User: Here are two sequences, each numbered sequentially along its own chain. The target is N-alpha-acetyltransferase 40 from Archaea, perhaps only one domain of it, and the binder is a nanobody.
Target: MKLHEALPKDFDFILKLTRQNMEKIVTKEWNADWEKDVEHNFVNMWKSQGEKKIIEVDNRSIGYVWFEQHPEKKEIFINSIQIVEQFQRNGLGTGVINWLLKEAMNRNLDFVRCVVQKNNLHAKKFFEKNKFEFIEETESGILVERKDMDINY
Starting nanobody: EVQLVESGGGLVQPGGSLRLSCAASGRAFSTYNMGWFRQAPGKGRELVASISKDGDVTYYPDSVEGRFTISRDNAKRMVYLQMNSLRAEDTAVYYCAASRTFFSPLYYDYWGQGTQVTVSS

Folding the sequences together gives this model.
Amino acid sequence: MKLHEALPKDFDFILKLTRQNMEKIVTKEWNADWEKDVEHNFVNMWKSQGEKKIIEVDNRSIGYVWFEQHPEKKEIFINSIQIVEQFQRNGLGTGVINWLLKEAMNRNLDFVRCVVQKNNLHAKKFFEKNKFEFIEETESGILVERKDMDINY
Amino acid sequence: EVQLVESGGGLVQPGGSLRLSCAASGRAFSTYNMGWFRQAPGKGRELVASISKDGDVTYYPDSVEGRFTISRDNAKRMVYLQMNSLRAEDTAVYYCAASRTFFSPLYYDYWGQGTQVTVSS
């Protein structure tokens, strides 16, 4: 598994994958149109914020991670982590989390955090499996956090 | 955690203008996307403007586009809503809100208590 900087040519893959994984979750919670309301906001925010890495296995793009560092909160904050369905139960998500924990340590940060939507059972199980703790439930979702930087190999 | 306090609401004539302010307390204001919502009696909350953490990306629904402008000052921990060409249907309680995520642009985590805007002749 390799992570490399996302390039403009990767955007169609990223957008399609994000829709595939998230559309039902987001539209179930909203009277919102995916293309008009959700996609437009995603595109604009993607262009302006954060670090974006493509997840590559055997020279194929199989996912991405989009994250930000916030030194004032001592954190890496995950905006989105998406993996194609065929590769989701192969330990690749855990590999990405371990990579983020190393990045946090290298940057002198104490936490990796994410907000998970309340109806996203798959993501809740994923973060629980990766030793994230439930910190706070809000209107937008559930804030989860991992502060233990002990990486399992 | 962020705490939010709105100000600047009041009574205004149709066609008039108001500027709403939102003061944020606490550190890490720059880690939040910010939004202005409104709620008329008996209706759900409606997003009327949003702005990204760094201020570079804004969004407005069609109902207010061209009339409302959101801005932020991260050094002063302030968010503003300039409302021009006000109409009776803009009458509502206006709330400042903060979120760490933008997948769900209508779901914000921290809310002020609101400020009343009334547009009436």
How does the starting design sit?

Reply: Mostly through CDR3. The binder's Phe102 and Phe103 lie among target residues including Met22, Phe42, Met45 and Trp66. Binder Arg100 forms a salt bridge with target Glu75, and binder Asp109 hydrogen-bonds to target Thr138 and Ser140. From CDR2, binder Lys53 pairs with target Glu68, while CDR1 lies near target Glu72 and Lys73. All of this is computed, not measured: a model predicts each complex and scores its interface, and that score is the source of every outcome here.

User: The first design is p.Asp54Asn. What does Asp54 do beforehand?

Reply: This CDR2 residue only grazes the target's Ser48 and Gln49. The substitution is superior by the score, so it joins the template. Asn54 now hydrogen-bonds to Ser48, including its backbone. Probably the neutral amide suits this polar spot better than a carboxylate.

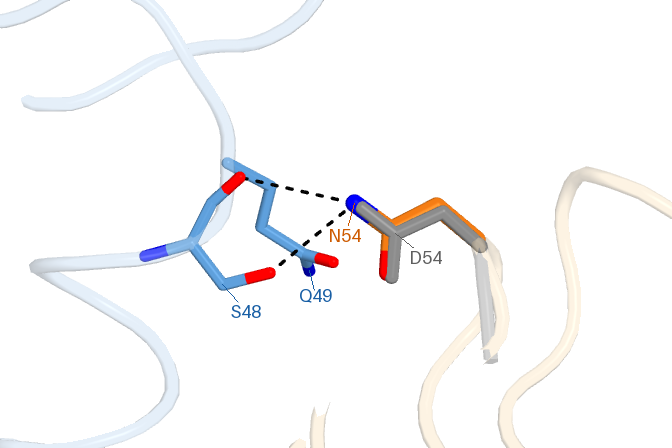
Close-up of p.Asp54Asn near target Ser48 and Gln49, with the old side chain gray, the new one orange and target residues blue. Here and below, any dashes link polar atoms that lie close in one sampled model; a bond that most other predictions lack is treated as absent in the text.

User: Next, p.Lys53Tyr/p.Ser104Phe on that template?

Reply: Lys53 holds its salt bridge with target Glu68, and Ser104 touches target Trp30 and Ser140. Predicted affinity is far lower, and the template stays. Tyr53 still lies against Glu68 but has no charge to pair with it. Phe104 gains greasy neighbors, the target's Met22, Val26, Trp34 and Val38, yet that doesn't rescue the design. The lost charge pair may contribute, though the two substitutions can't be separated.

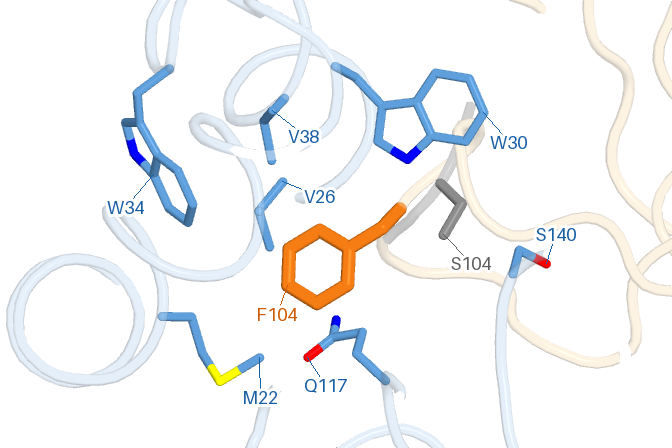
Close-up of p.Ser104Phe, with target Met22, Val26, Trp30, Trp34, Val38, Gln117 and Ser140.

User: And p.Tyr107Ala?

Reply: Tyr107, in CDR3, rests on target Trp30 and Glu139. By the score, the design is about level with the template, which is kept. Ala107 still touches both residues and adds Ser140, so the large aromatic ring seems dispensable here.

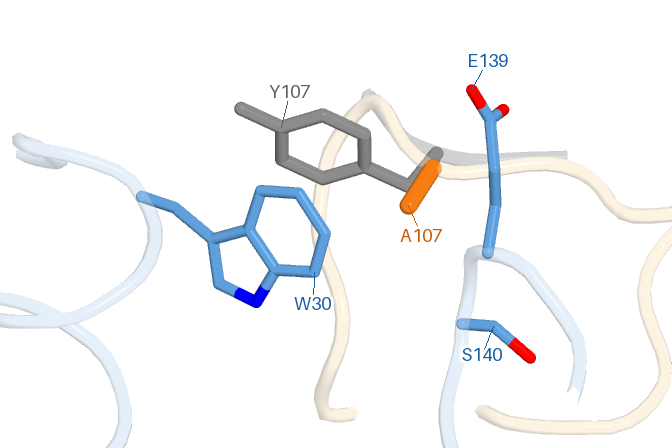
Close-up of p.Tyr107Ala beside target Trp30, Glu139 and Ser140.

User: What about p.Phe102Lys/p.Phe103Lys?

Reply: Phe102 packs against target Phe42, Trp66 and Asn79, and its backbone hydrogen-bonds to target Asn41. Phe103 packs against target Thr18, Phe42 and Ser80. The design is far inferior by the score and is dropped. The model can't place either lysine with confidence, so no new contacts can be read. Charged side chains are likely poor substitutes for aromatic rings on a largely nonpolar surface.

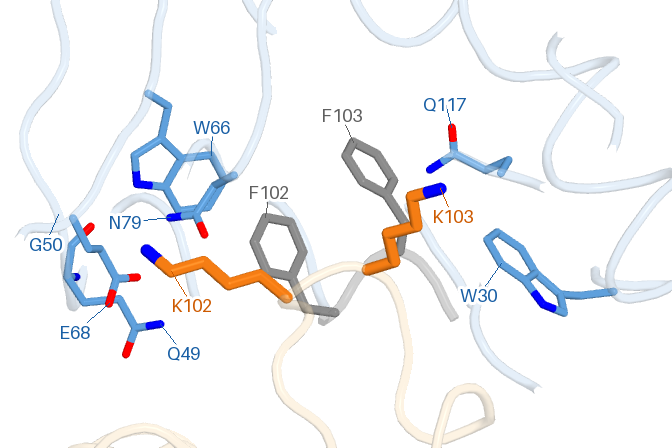
Close-up of p.Phe102Lys/p.Phe103Lys laid onto the earlier design's pose, with target Trp30, Gln49, Gly50, Trp66, Glu68, Asn79 and Gln117.

User: Then a gentler change at 102, p.Phe102Met/p.Asp109His?

Reply: Phe102 sits as just described, and Asp109 hydrogen-bonds to target Thr138 and Ser140 and to the backbone of Glu139. Again predicted affinity is far lower, and the template is unchanged. Met102 keeps Trp66 but loses Phe42 and Asn79, while His109 merely packs against Val115 and Thr138. Losing both an aromatic ring and an acidic hydrogen-bonding group may hurt, in unknown proportions.

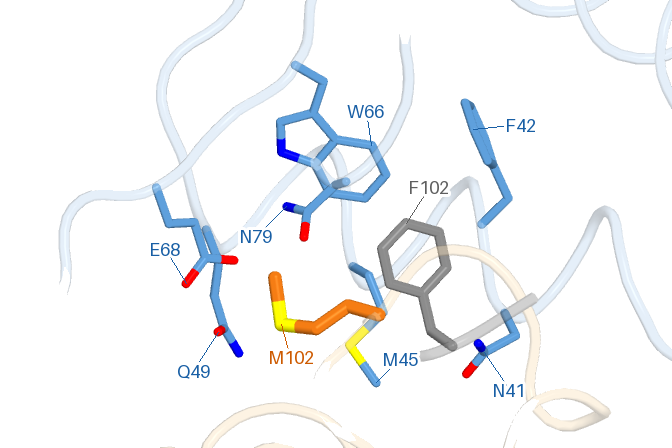
Close-up of p.Phe102Met, with target Asn41, Phe42, Met45, Gln49, Trp66, Glu68 and Asn79.

User: How about p.Val57Ile?

Reply: Val57, in CDR2, packs against target Asn44 and Met45. The design is inferior by the score, so valine stays. Ile57 touches Asn44 and Ser48 instead, giving up Met45. The bulkier side chain may fit less well, trading a nonpolar neighbor for a polar one.

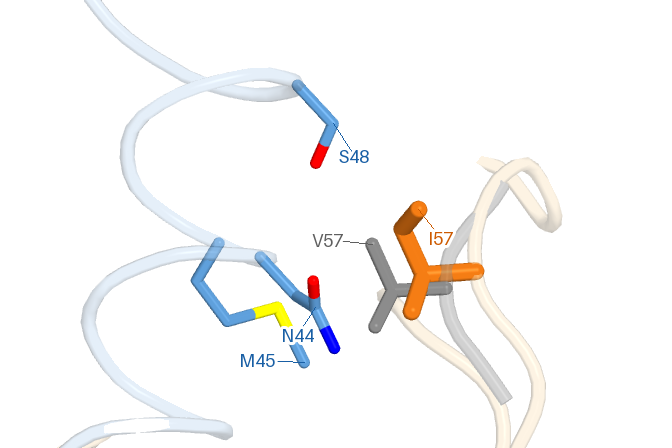
Close-up of p.Val57Ile near target Asn44, Met45 and Ser48.

User: Next comes p.Ser30Arg/p.Ser104Met.

Reply: Ser30 hydrogen-bonds to target Glu72, and Ser104 touches target Trp30 and Ser140. Predicted affinity is higher, and both substitutions enter the template. Arg30 forms a salt bridge with Glu72, and Met104 packs against Val26, Trp30 and Gln117. Opposite charges at 30 and a nonpolar side chain at 104 are both plausible reasons, but the credit is shared.

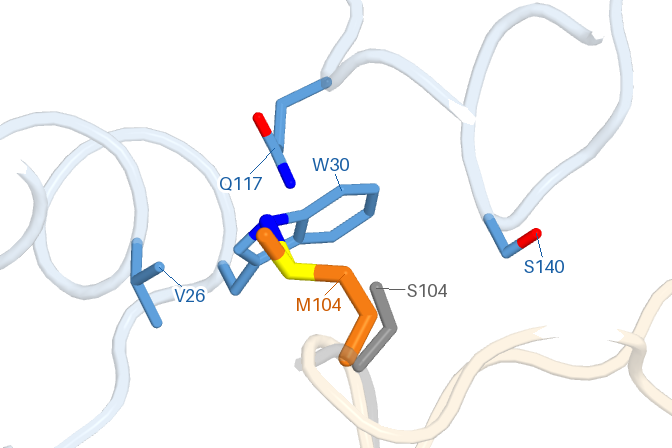
Close-up of p.Ser104Met, with target Val26, Trp30, Gln117 and Ser140.

User: On the new template, p.Pro105Arg/p.Tyr107Ala?

Reply: Pro105 just brushes target Asp37, while Tyr107 packs against target Trp30, Glu139 and Ser140. This design is far superior by the score and becomes the template. Arg105 packs against Asp37 and hydrogen-bonds to the backbone of Lys36; Ala107 keeps all of Tyr107's contacts. Because p.Tyr107Ala alone made little difference earlier, the arginine, with its charge opposite to Asp37's, is the likelier source of the gain, though that test used an older template.

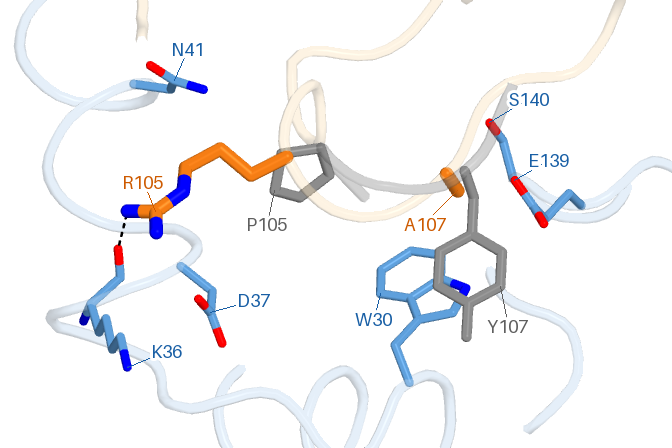
Close-up of p.Pro105Arg/p.Tyr107Ala, with target Trp30, Lys36, Asp37, Asn41, Glu139 and Ser140.

User: Does p.Ala28Val/p.Asp109Glu do anything?

Reply: Ala28 packs against target Lys73, and Asp109 hydrogen-bonds to target Thr138 and Ser140. Predicted affinity is lower, so neither is kept. Val28 adds contact with Glu72. Glu109 still hydrogen-bonds to Ser140 but no longer to Thr138. Glutamate keeps the charge on a longer side chain, which may suit this spot less, but p.Ala28Val could also be responsible.

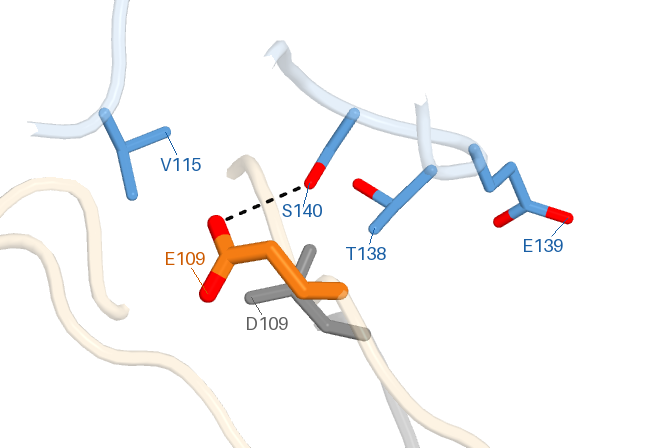
Close-up of p.Asp109Glu, with target Val115, Thr138, Glu139 and Ser140.

User: And p.Leu106Val?

Reply: Leu106 packs against target Trp30, Ala32 and Asp37. The score barely separates this design from the template, which remains. Val106 loses only Ala32, so a slightly smaller nonpolar side chain seems adequate.

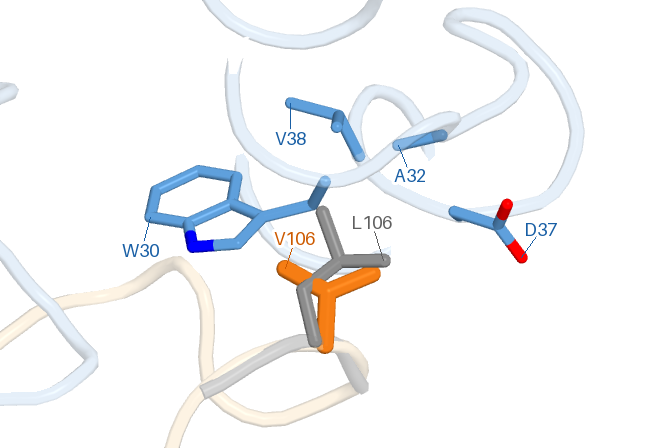
Close-up of p.Leu106Val near target Trp30, Ala32, Asp37 and Val38.

User: What of p.Asp56Gly in CDR2?

Reply: Asp56 makes only marginal contact with target Ser48. Even so, the design is far inferior by the score and goes no further. Gly56 has no steady target contact, but so small a loss doesn't explain so large a drop. Glycine's extra backbone flexibility might matter; the contacts can't show it.

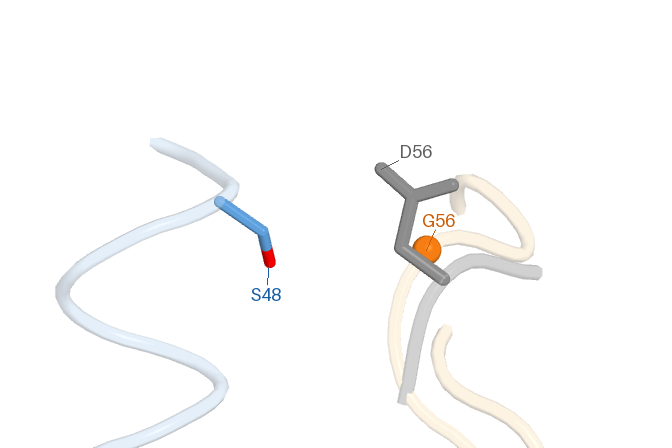
Close-up of p.Asp56Gly near target Ser48.

User: Next is p.Phe103Thr/p.Arg105Thr.

Reply: Phe103 now packs against target Val26, Trp30, Val38 and Gln117, and Arg105 still holds Lys36's backbone and Asp37. Predicted affinity is far lower, and the template stands. Thr103 touches only Val115. Thr105 shifts to Trp30, Gln117 and Ser140, with a backbone hydrogen bond to Trp30. Small, neutral threonines probably can't replace an aromatic ring and a positive charge, though their shares are unknown.

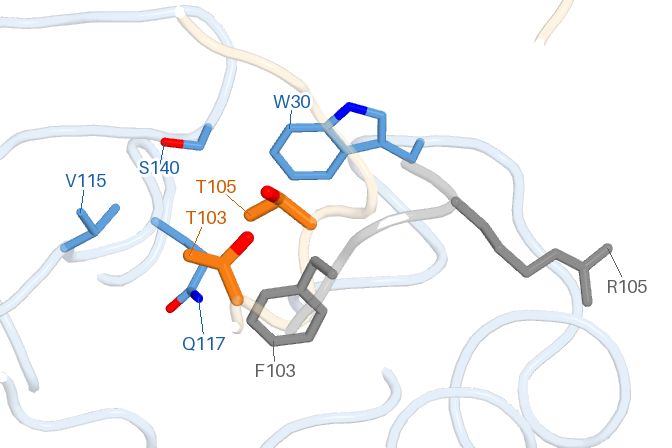
Close-up of p.Phe103Thr/p.Arg105Thr, the old binder laid onto the new pose, with target Trp30, Val115, Gln117 and Ser140.

User: Could p.Val57Ile behave differently on this template?

Reply: Val57 again packs against target Asn44 and Met45. This time the design roughly ties with the template by the score, and valine is retained. Ile57 keeps both contacts, whereas the earlier version lost Met45, which may account for the milder result.

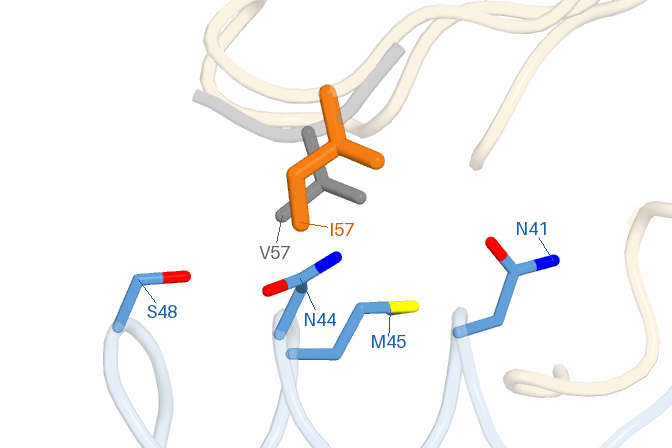
Close-up of p.Val57Ile on the later template, with target Asn41, Asn44, Met45 and Ser48.

User: Then p.Arg27Ile/p.Leu106Arg?

Reply: Arg27 scarcely reaches target Glu72; Leu106 packs against target Trp30, Ala32 and Asp37. The design is inferior by the score and is set aside. Arg106 actually gains a salt bridge with Asp37 and hydrogen bonds to the backbones of Trp30 and Asn31, while Ile27 has no steady contact. The new contacts don't explain the drop, and either substitution could be to blame.

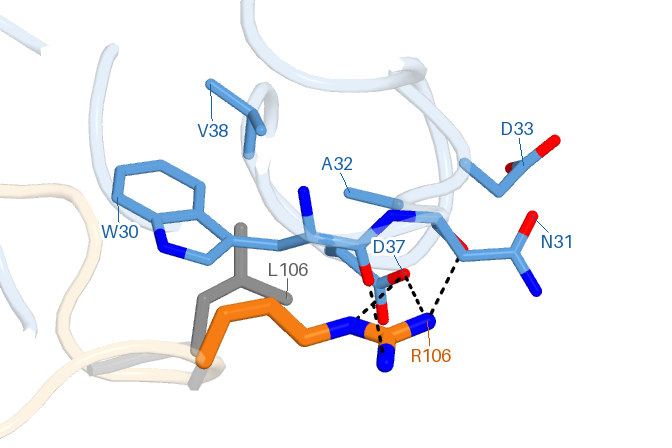
Close-up of p.Leu106Arg, with target Trp30, Asn31, Ala32, Asp33, Asp37 and Val38.

User: And trimming with p.Thr101Ala/p.Ala107Gly?

Reply: Thr101 packs against target Val115, and Ala107 against target Trp30, Glu139 and Ser140. Predicted affinity is lower; the template holds. Ala101 has no steady contact, and Gly107 keeps only a backbone hydrogen bond to Ser140. Less side chain likely means less packing, at one position or both.

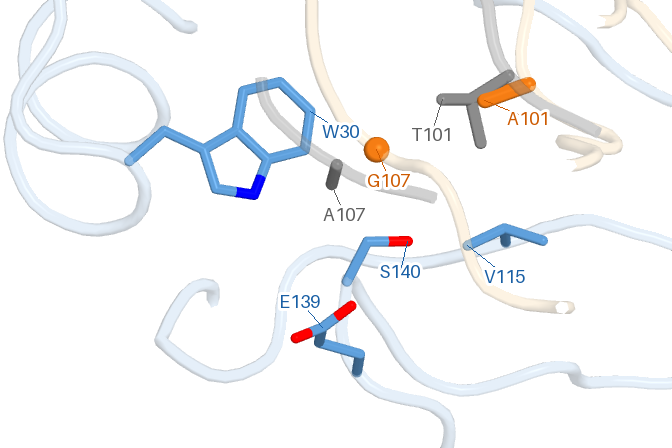
Close-up of p.Thr101Ala/p.Ala107Gly, with target Trp30, Val115, Glu139 and Ser140.

User: What about p.Met104Gln/p.Ala107His?

Reply: Met104 now packs against target Met45, and Ala107 sits as before. The score shows no real difference, so the template is unchanged. Gln104 keeps Met45 and hydrogen-bonds to Asn41; His107 retains all of alanine's contacts. Both positions seem to accept polar side chains, at least together.

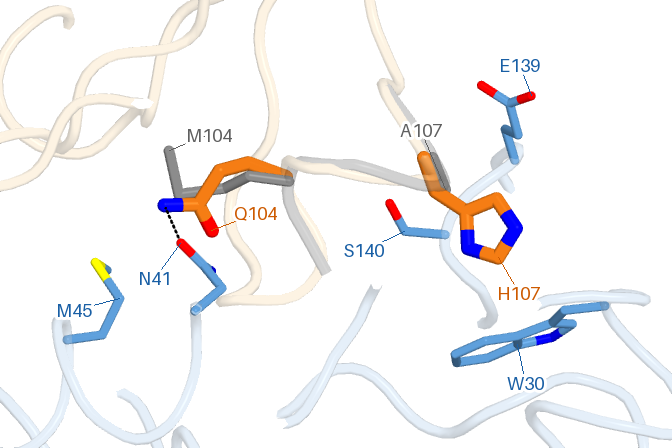
Close-up of p.Met104Gln/p.Ala107His, with target Trp30, Asn41, Met45, Glu139 and Ser140.

User: Now p.Ser52Asn/p.Asp109Ala?

Reply: Ser52 packs against target Met45, and Asp109 hydrogen-bonds to target Thr138 and Ser140. The design comes out about equal by the score and isn't adopted. Asn52 adds hydrogen bonds to Ser48 and Gln49, while Ala109 only packs against Thr138. Polar contacts gained at 52 may offset those lost at 109.

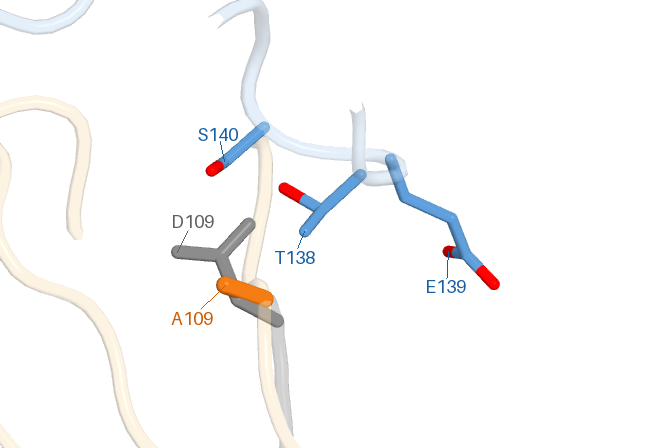
Close-up of p.Asp109Ala, with target Thr138, Glu139 and Ser140.

User: And p.Thr101Ile/p.Arg105Lys?

Reply: Thr101 packs against target Val115; Arg105 holds Lys36's backbone and Asp37. Predicted affinity is essentially unchanged, and the template is kept. Ile101 adds Trp30 and Ser140, while Lys105 only skims Lys36, Asp37 and Asn41. Keeping a positive charge near Asp37 may be enough, or the isoleucine may compensate.

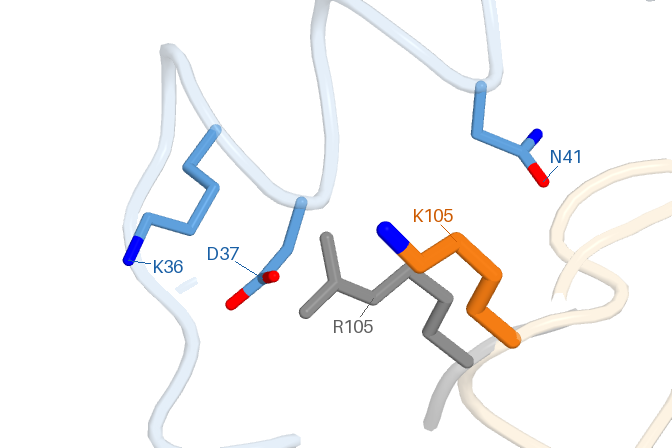
Close-up of p.Arg105Lys, with target Lys36, Asp37 and Asn41.

User: Which design ends up best overall?

Reply: The template set by p.Pro105Arg/p.Tyr107Ala. It carries p.Ser30Arg, p.Asp54Asn, p.Ser104Met, p.Pro105Arg and p.Tyr107Ala, and is far superior to the starting design by the score. Whether it really binds is unknown.
Final nanobody: EVQLVESGGGLVQPGGSLRLSCAASGRAFRTYNMGWFRQAPGKGRELVASISKNGDVTYYPDSVEGRFTISRDNAKRMVYLQMNSLRAEDTAVYYCAASRTFFMRLAYDYWGQGTQVTVSS

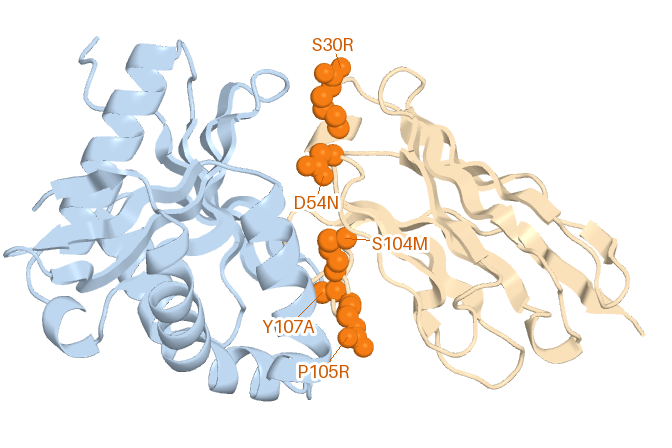
The whole final complex, target pale blue and binder pale orange, with side chains that differ from the start as orange spheres.

User: So what does this target want from a binder?

Reply: The predictions favor aromatic side chains at binder positions 102 and 103, set among target residues such as Trp30, Met45 and Trp66. Lysines there, methionine at 102 and threonine at 103 all come out far worse, though always in paired substitutions.

Around that core, they favor charge matched to the target's acidic residues: Lys53 by Glu68, Arg30 by Glu72, Arg100 by Glu75, and arginine or perhaps lysine at 105 by Asp37. Position 100 is never varied, and the evidence at 30 and 53 comes from pairs. Asn54, tested alone, suits polar Ser48.

Position 106 accepts leucine or valine; arginine appears only in a worse pair. Position 57 gains nothing from isoleucine. Position 107 is tolerant, with tyrosine, alanine and histidine all serviceable, but glycine appears only in a worse pair. Position 104 takes methionine, and apparently glutamine.

Asp109 makes several hydrogen bonds, yet its importance is unsettled, since alanine there holds level alongside p.Ser52Asn. Glycine at 56 is best avoided, even though the contacts don't say why.